User: The target is the RanBD1 domain of human RanBP2, an E3 SUMO-protein ligase: HFEPVVQMPEKVELVTGEEDEKVLYSQRVKLFRFDAEVSQWKERGLGNLKILKNEVNGKLRMLMRREQVLKVCANHWITTTMNLKPLSGSDRAWMWLASDFSDGDAKLEQLAAKFKTPELAEEFKQKFEECQRLLLD
The starting binder is this nanobody: QLQLVESGGGLVQPGGSLRLSCEASGFTFSDSYMGWYRQAPGKQRELVAYIFLNGAAIYADSVKGRFTISRDNAKNTVYLQMNSLRPEDTAIYYCAKPGDYISSPNAPYWGKGTPVTVSS

Predicted complex (target, then binder):
């Protein structure tokens, strides 16, 4: 009596870390990251910027993957102290400061999202502020 | 008309201190983050310090612990307190504001600069 030497491989599922999170908001945006070394905004990616709620612990985060390669280009918690500021010279962009983990280690980053229309930018702001109110409850 | 006017540079001995000021006009200062940069002779302009809207700052490794950036929104002024100055800090110091657009062009706005010389 002996055990099999080789076990069948487990089915490998794509695990994104989002499986226990509810999508509260998703919108295609162009994301920018401020590069302080040259004092310029640099395009970081194009894709869906999501607000995700963890149903187990109630935490909220923003997550974005570049749509072509699916690499994470924004990943950070939403906090009650964050503020969306308009970007001068645009009617459809918001900027904010976050401790971002998209590159692994947490880094203080100034991020901006440009929306296709001013109305879409306003919807994001309203949803973001709604999420901040949820954190206060 | 956007203007950035630096002041406070000068000649100082090693170990000394200077405080640079940059007075800004022609834009909503409280909505803009600001930076100090420097350019030594024969070198490229480099970041010294940057201050975000919430007061958080980043510094070049070469100046951490010696320099402090701060801002006063009521005076439309950003400051750079430079302590324990070294000859390597000799440069023209420039104040900068990021460009207003996140598409091209988004070039920074630069001040005229204020020279700092650290020498015996």
């Amino acid at each position: 009596h002996f055990e099999p030497v080789v076990q069948m491989p487990e089915k490998v599922e794509l695990v994104t870390g989002e499986e226990d999170e509810k999508v509260l908001y998703s919108q295609r945006v162009k994301l920018f990251r401020f590069d302080a070394e040259v004092s310029q905004w640099k395009e970081r990616g194009l894709g869906n910027l999501k607000i995700l709620k963890n149903e187990v612990n109630g935490k909220l985060r923003m997550l974005m993957r570049r749509e072509q390669v699916l690499k994470v280009c924004a990943n950070h918690w939403i906090t009650t102290t964050m503020n969306l500021k308009p970007l001068s010279g645009s009617d459809r962009a918001w900027m904010w400061l976050a401790s971002d983990f998209s590159d692994g280690d947490a880094k203080l980053e100034q991020l901006a999202a440009k929306f296709k229309t001013p109305e879409l930018a306003e919807e994001f702001k309203q949803k973001f502020e709604e999420c901040q109110r949820l954190l206060l409850d | 008309q956007l203007q950035l006017v630096e002041s406070g540079g000068g000649l100082v001995q090693p170990g000394g201190s200077l405080r640079l000021s940059c007075e800004a006009s022609g834009f909503t200062f409280s909505d803009s983050y600001m930076g100090w940069y420097r350019q030594a002779p024969g070198k490229q302009r480099e970041l010294v310090a940057y201050i975000f809207l919430n007061g958080a700052a980043i510094y070049a490794d070469s100046v951490k612990g010696r320099f402090t950036i701060s801002r006063d929104n009521a005076k439309n002024t950003v400051y750079l307190q430079m302590n324990s100055l070294r000859p390597e800090d000799t440069a023209i110091y420039y104040c900068a504001k990021p460009g207003d657009y996140i598409s091209s062009p988004n070039a920074p706005y630069w001040g005229k600069g204020t020279p700092v010389t650290v020498s015996s």
Where do they meet?

Expert: Mostly on the target's strands, around Phe32, Phe34, Ser39 to Trp41, Met95 and Gln110, and on its loops at Ala36 and Lys85 to Gly89. All three binder CDRs take part, along with framework Tyr37 and Leu47. Numbering is sequential along each chain, not an antibody scheme. Every structure and outcome here is computed, with no binding measurements behind it.

User: What does the first trial, Ser103 to Glu in CDR3, do?

Expert: The variant is predicted to bind better and becomes the working design. Serine has no stable partner, whereas glutamate forms salt bridges with target Lys30 and Lys114 and rests against Phe32. A long acidic side chain seems to suit this pair of positive charges.

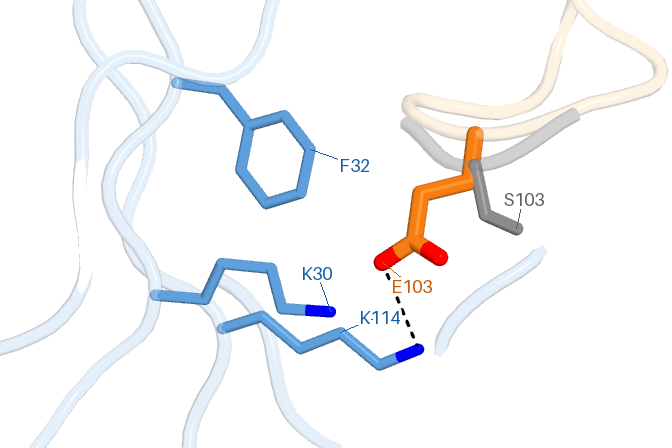
Ser103 to Glu, with the old side chain gray, the new one orange, and target Lys30, Phe32 and Lys114 blue. In every panel, a dashed line is a polar contact in that particular model; the description keeps to bonds found in a majority of the models.

User: What about Leu53 to His in CDR2 with Ala96 to Asn in CDR3?

Expert: The predicted effect is about neutral, so neither is kept. Position 53 trades target Lys85 for Leu97, and Asn96 turns a glancing contact with target Ser39 into a hydrogen bond. Losses elsewhere, including binder Glu103's bridge to target Lys30, may cancel any gain.

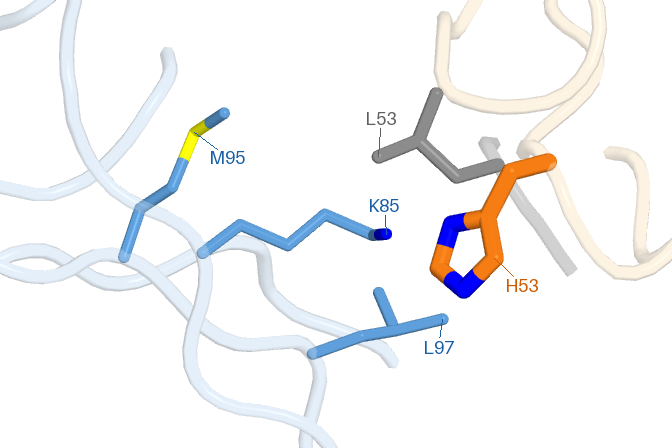
Leu53 to His, with target Lys85, Met95 and Leu97.

User: And Asp100 to Ile in CDR3?

Expert: This trial is disfavored by the calculation. Aspartate only grazes target Ser88 and Gly89. Isoleucine settles against Ser88, but binder Glu103 loses target Lys30 and Phe32, which may outweigh the added packing.

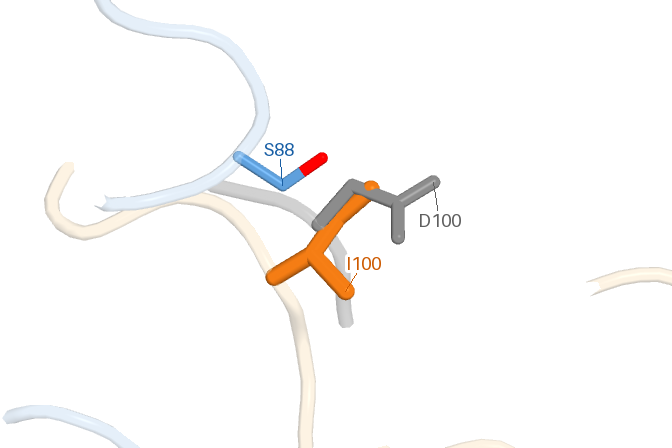
Asp100 to Ile, beside target Ser88.

User: How does Tyr33 to Phe in CDR1 fare with Asn54 to Asp in CDR2?

Expert: It is probably inferior by the score. Without the hydroxyl, residue 33 loses its hydrogen bond to target Trp41, though the ring still lies against Phe34, Trp41 and Met95 and adds Gln110. Binder Asp54 meets target Leu97 more fully than asparagine does, while binder Glu103 loses target Lys30 and Phe32. The two edits' effects cannot be separated.

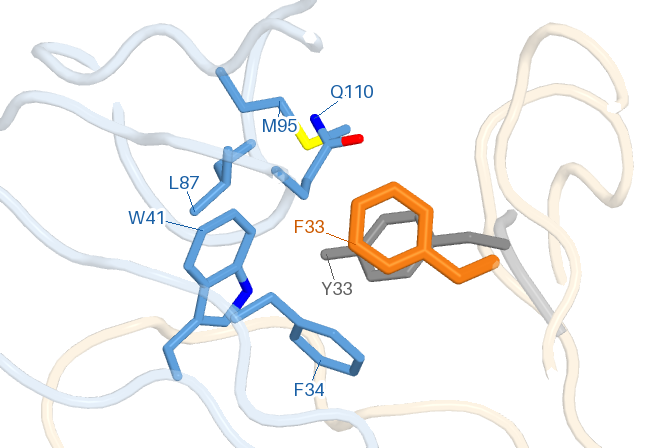
Tyr33 to Phe, among target Phe34, Trp41, Met95 and Gln110.

User: What if Glu103 goes to Asp?

Expert: The predicted effect is probably negative. Aspartate keeps the salt bridge to target Lys114 but gives up Lys30 and Phe32. The charge is unchanged and the chain one carbon shorter, so reach appears to matter.

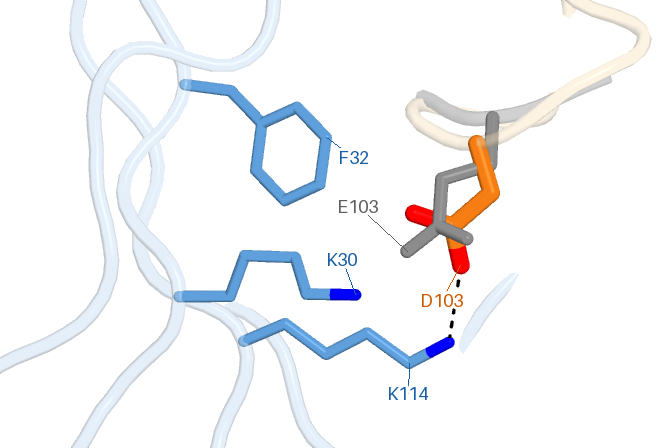
Glu103 to Asp, with target Lys30, Phe32 and Lys114.

User: What comes of Asp100 to Leu with Pro108 to Ile, both in CDR3?

Expert: The pair is predicted to bind far worse. No reliable bound arrangement emerges, so there are no new contacts to interpret. The binder's proline lies against target Ser39 and Gln40 and may brace the loop, but either edit could be responsible.

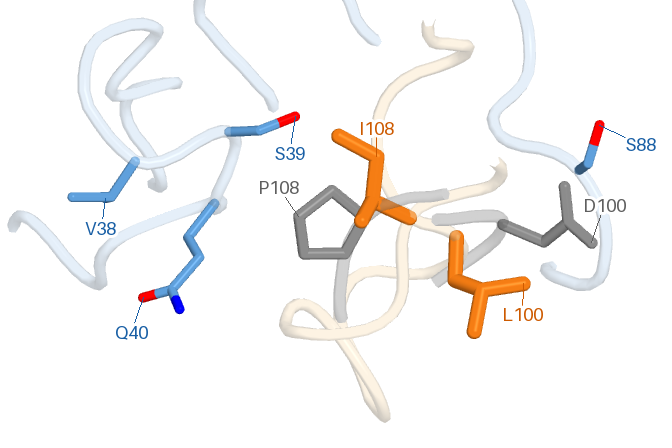
Pro108 to Ile and Asp100 to Leu, with target Val38, Ser39, Gln40 and Ser88.

User: And Tyr101 to Ser in CDR3?

Expert: The calculation strongly disfavors it. Tyrosine covers target Gly89, and with serine the binder cannot be placed with confidence. Glycine leaves backbone exposed for a flat ring to lie on, so the small serine may forfeit that packing or unsettle CDR3.

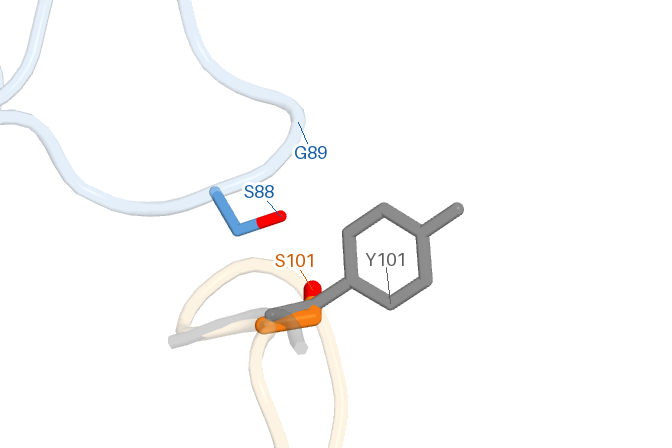
Tyr101 to Ser, near target Ser88 and Gly89.

User: What about combining Asp100 to Leu with Glu103 to Asp?

Expert: That is inferior by the score. Leucine merely brushes target Ser88, offering little over aspartate. Binder Asp103 again holds target Lys114 without Lys30 or Phe32, consistent with too short a reach, though both edits may contribute.

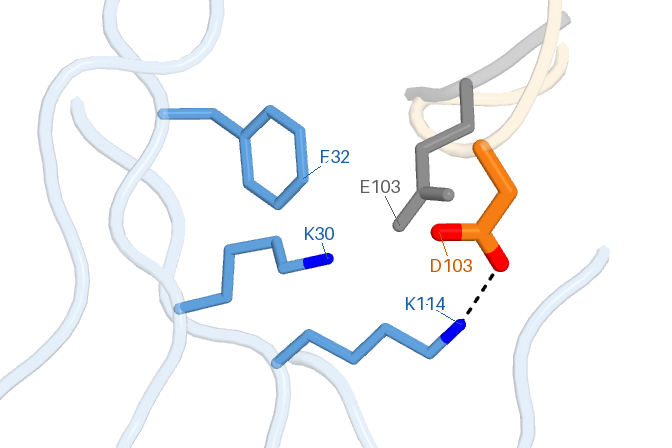
Glu103 to Asp, beside target Lys30, Phe32 and Lys114.

User: And Tyr33 to Phe with Pro108 to Asp?

Expert: The predicted effect is strongly negative. Binder Phe33 gains target Gln110 but loses Phe34 and the hydrogen bond to Trp41. Binder Asp108 hydrogen-bonds to target Ser39 but drops proline's contact with Gln40, and binder Asn106 loses its bond to the target's Trp41 backbone. Both proline replacements fare badly, suggesting a role in loop shape, although neither is made alone.

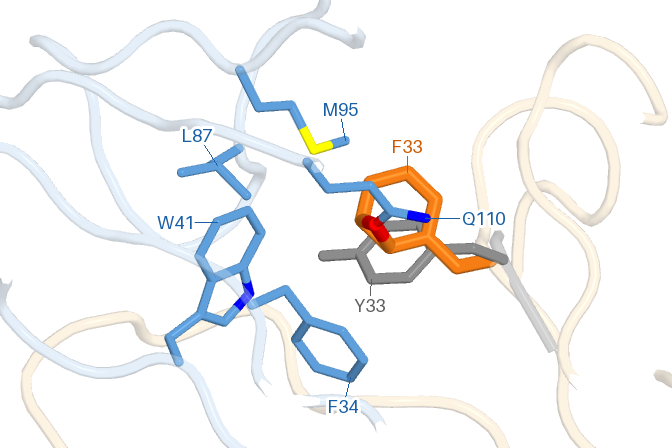
Tyr33 to Phe, with target Phe34, Trp41, Met95 and Gln110.

User: How about Tyr33 to Phe with Ala107 to Asn in CDR3?

Expert: This pair is favored by the calculation, and both edits join the working design. Asn107 hydrogen-bonds to target Gln40, which alanine scarcely reaches. Phe33 keeps the packing against target Phe34, Trp41 and Met95, adding Gln110 and losing the Trp41 hydrogen bond. The pairing of two amides is a plausible source of the gain, but no trial isolates it.

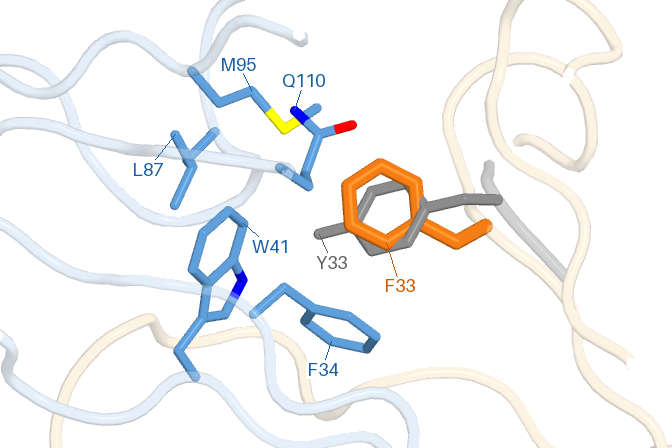
Tyr33 to Phe, near target Phe34, Trp41, Leu87, Met95 and Gln110.

User: What does Tyr50 to Trp in CDR2 do?

Expert: It is predicted to bind worse. The larger ring meets the same target residues, Phe34 and Ala36. Elsewhere, binder Asp31 gains a salt bridge to target Lys85, but binder Asn106 and Asn107 lose their hydrogen bonds to the target's Gln40 and Trp41 stretch. The extra bulk may shift the binder.

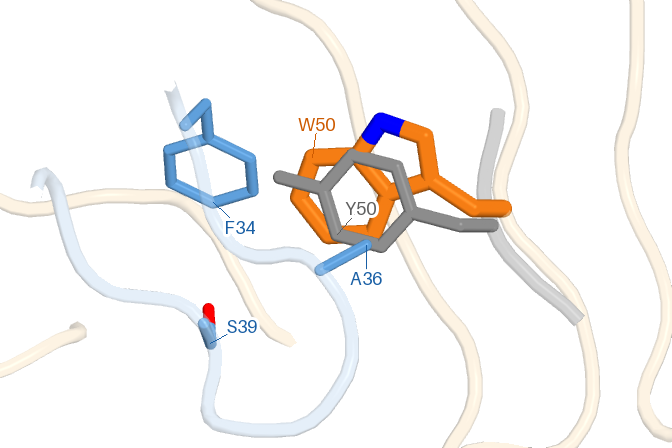
Tyr50 to Trp, with target Phe34, Ala36 and Ser39.

User: And Ile102 to Leu in CDR3?

Expert: By the score, it is inferior. Leucine keeps isoleucine's contacts with target Phe32, Trp41 and Leu87 and adds Ala112, yet binder Asn106 and Asn107 both lose their hydrogen bonds to target Gln40. Moving the side chain's branch may disturb the rest of this loop.

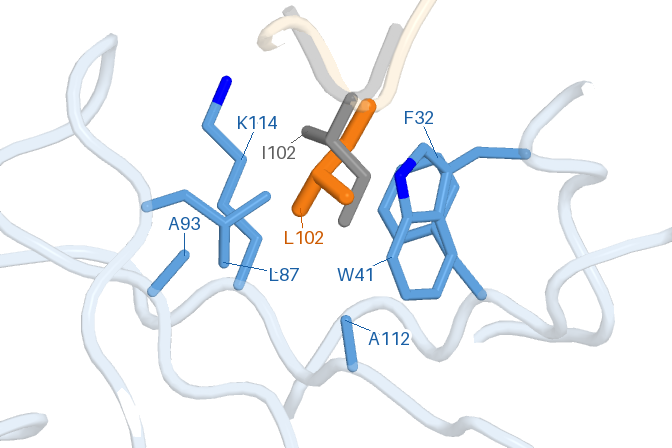
Ile102 to Leu, among target Phe32, Trp41, Leu87 and Ala112.

User: What about Phe52 to Met in CDR2 with Pro98 to Leu in CDR3?

Expert: They are heavily disfavored by the calculation. In the working design, Phe52 lies against target Gln110 and Pro98 against target Phe34. The variant yields no trustworthy complex, so contacts cannot explain it, though exchanging two rings for flexible chains may cost both shape and packing.

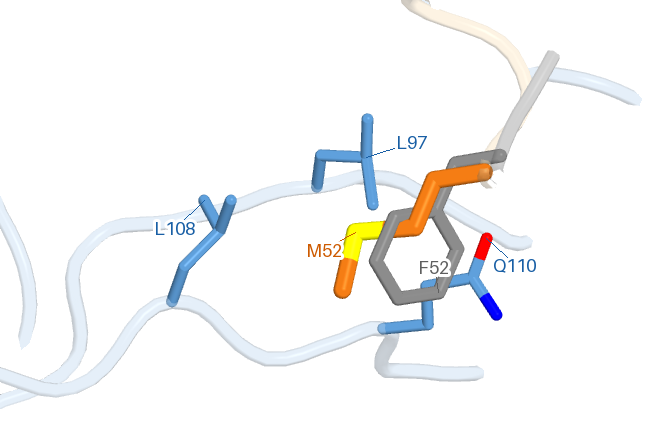
Phe52 to Met, with target Leu97, Leu108 and Gln110.

User: And Phe52 to Trp with Asn106 to Met in CDR3?

Expert: This variant is predicted to bind far worse. Tryptophan adds target Leu97 and Leu108 and a hydrogen bond to Gln110. Methionine, however, cannot reproduce asparagine's bonds to target Gln40 and the Trp41 backbone, and binder Asn107 also loses its bond to Gln40. Those polar losses may dominate, though tryptophan could share the blame.

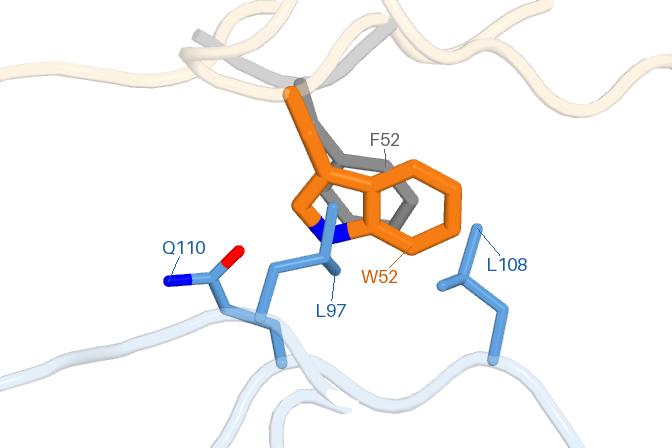
Phe52 to Trp, beside target Leu97, Leu108 and Gln110.

User: How does Pro98 to Phe fare with Asn107 to Tyr?

Expert: It is far inferior by the score. Phe98 keeps target Phe34 and adds Ser39, but Tyr107 only skims target Gln40, losing the hydrogen bond. Binder Phe33 also loses target Met95, and binder Glu103 its bridge to target Lys30. Two bulkier residues may displace the wider interface.

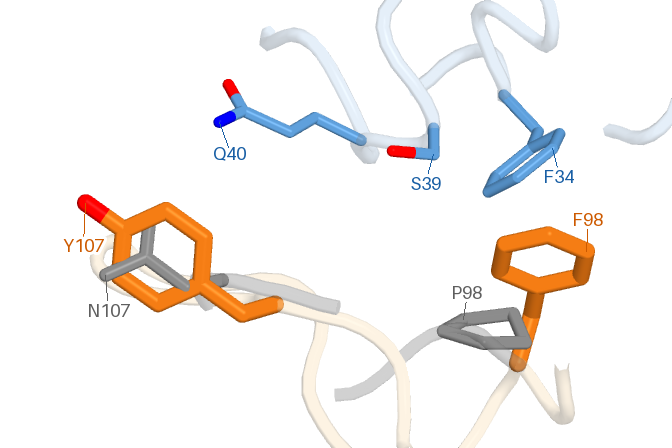
Pro98 to Phe and Asn107 to Tyr, with target Phe34, Ser39 and Gln40.

User: What about Asp100 to Ile with Ile102 to Leu?

Expert: The predicted effect is positive, and both enter the working design. Ile100 rests on target Gly89, where aspartate only grazes Ser88, and Leu102 adds target Ala112 to Phe32, Trp41 and Leu87. Each edit is disfavored alone, Ile100 in an earlier working design. Together they preserve the bonds to target Gln40 that are lost with Leu102 alone, suggesting that these neighbors jointly set the loop's fit.

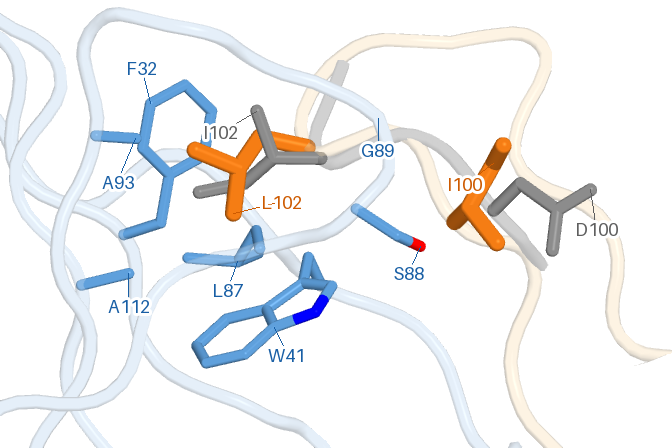
Ile102 to Leu and Asp100 to Ile, with target Phe32, Trp41, Leu87, Gly89 and Ala112.

User: Which design is best overall?

Expert: It is this working design: QLQLVESGGGLVQPGGSLRLSCEASGFTFSDSFMGWYRQAPGKQRELVAYIFLNGAAIYADSVKGRFTISRDNAKNTVYLQMNSLRPEDTAIYYCAKPGIYLESPNNPYWGKGTPVTVSS
It carries Tyr33 to Phe, Asp100 to Ile, Ile102 to Leu, Ser103 to Glu and Ala107 to Asn. It is predicted to bind far better than the start, with a confidently modelled interface.

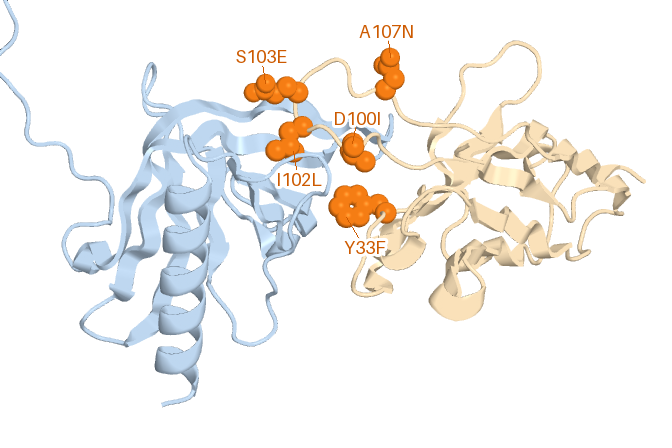
The final complex, with the target pale blue, the binder pale orange and side chains that differ from the start as orange spheres.

User: What does this target want from a binder?

Expert: The predictions favor a hydrophobic center with well-placed polar partners. Binder Phe33, Tyr50, Phe52 and Pro98 gather around target Phe34, while framework Tyr37 and Leu47 hold the target's Ala36 loop. Binder Leu102 meets target Phe32, Trp41 and Leu87, and is favored when paired with Ile100, which joins the aromatic Tyr101 against target Gly89.

Among polar groups, they favor an acid at binder position 103 long enough to reach both target Lys30 and Lys114, and asparagines at 106 and 107 that hydrogen-bond to target Gln40, with 106 also holding the Trp41 backbone.

They disfavor serine at binder position 101, tryptophan at 50 and, on the evidence of paired edits only, replacing the prolines at 98 and 108. Added local packing tends to be a poor trade when the hydrogen bonds or salt bridges of CDR3 are lost with it.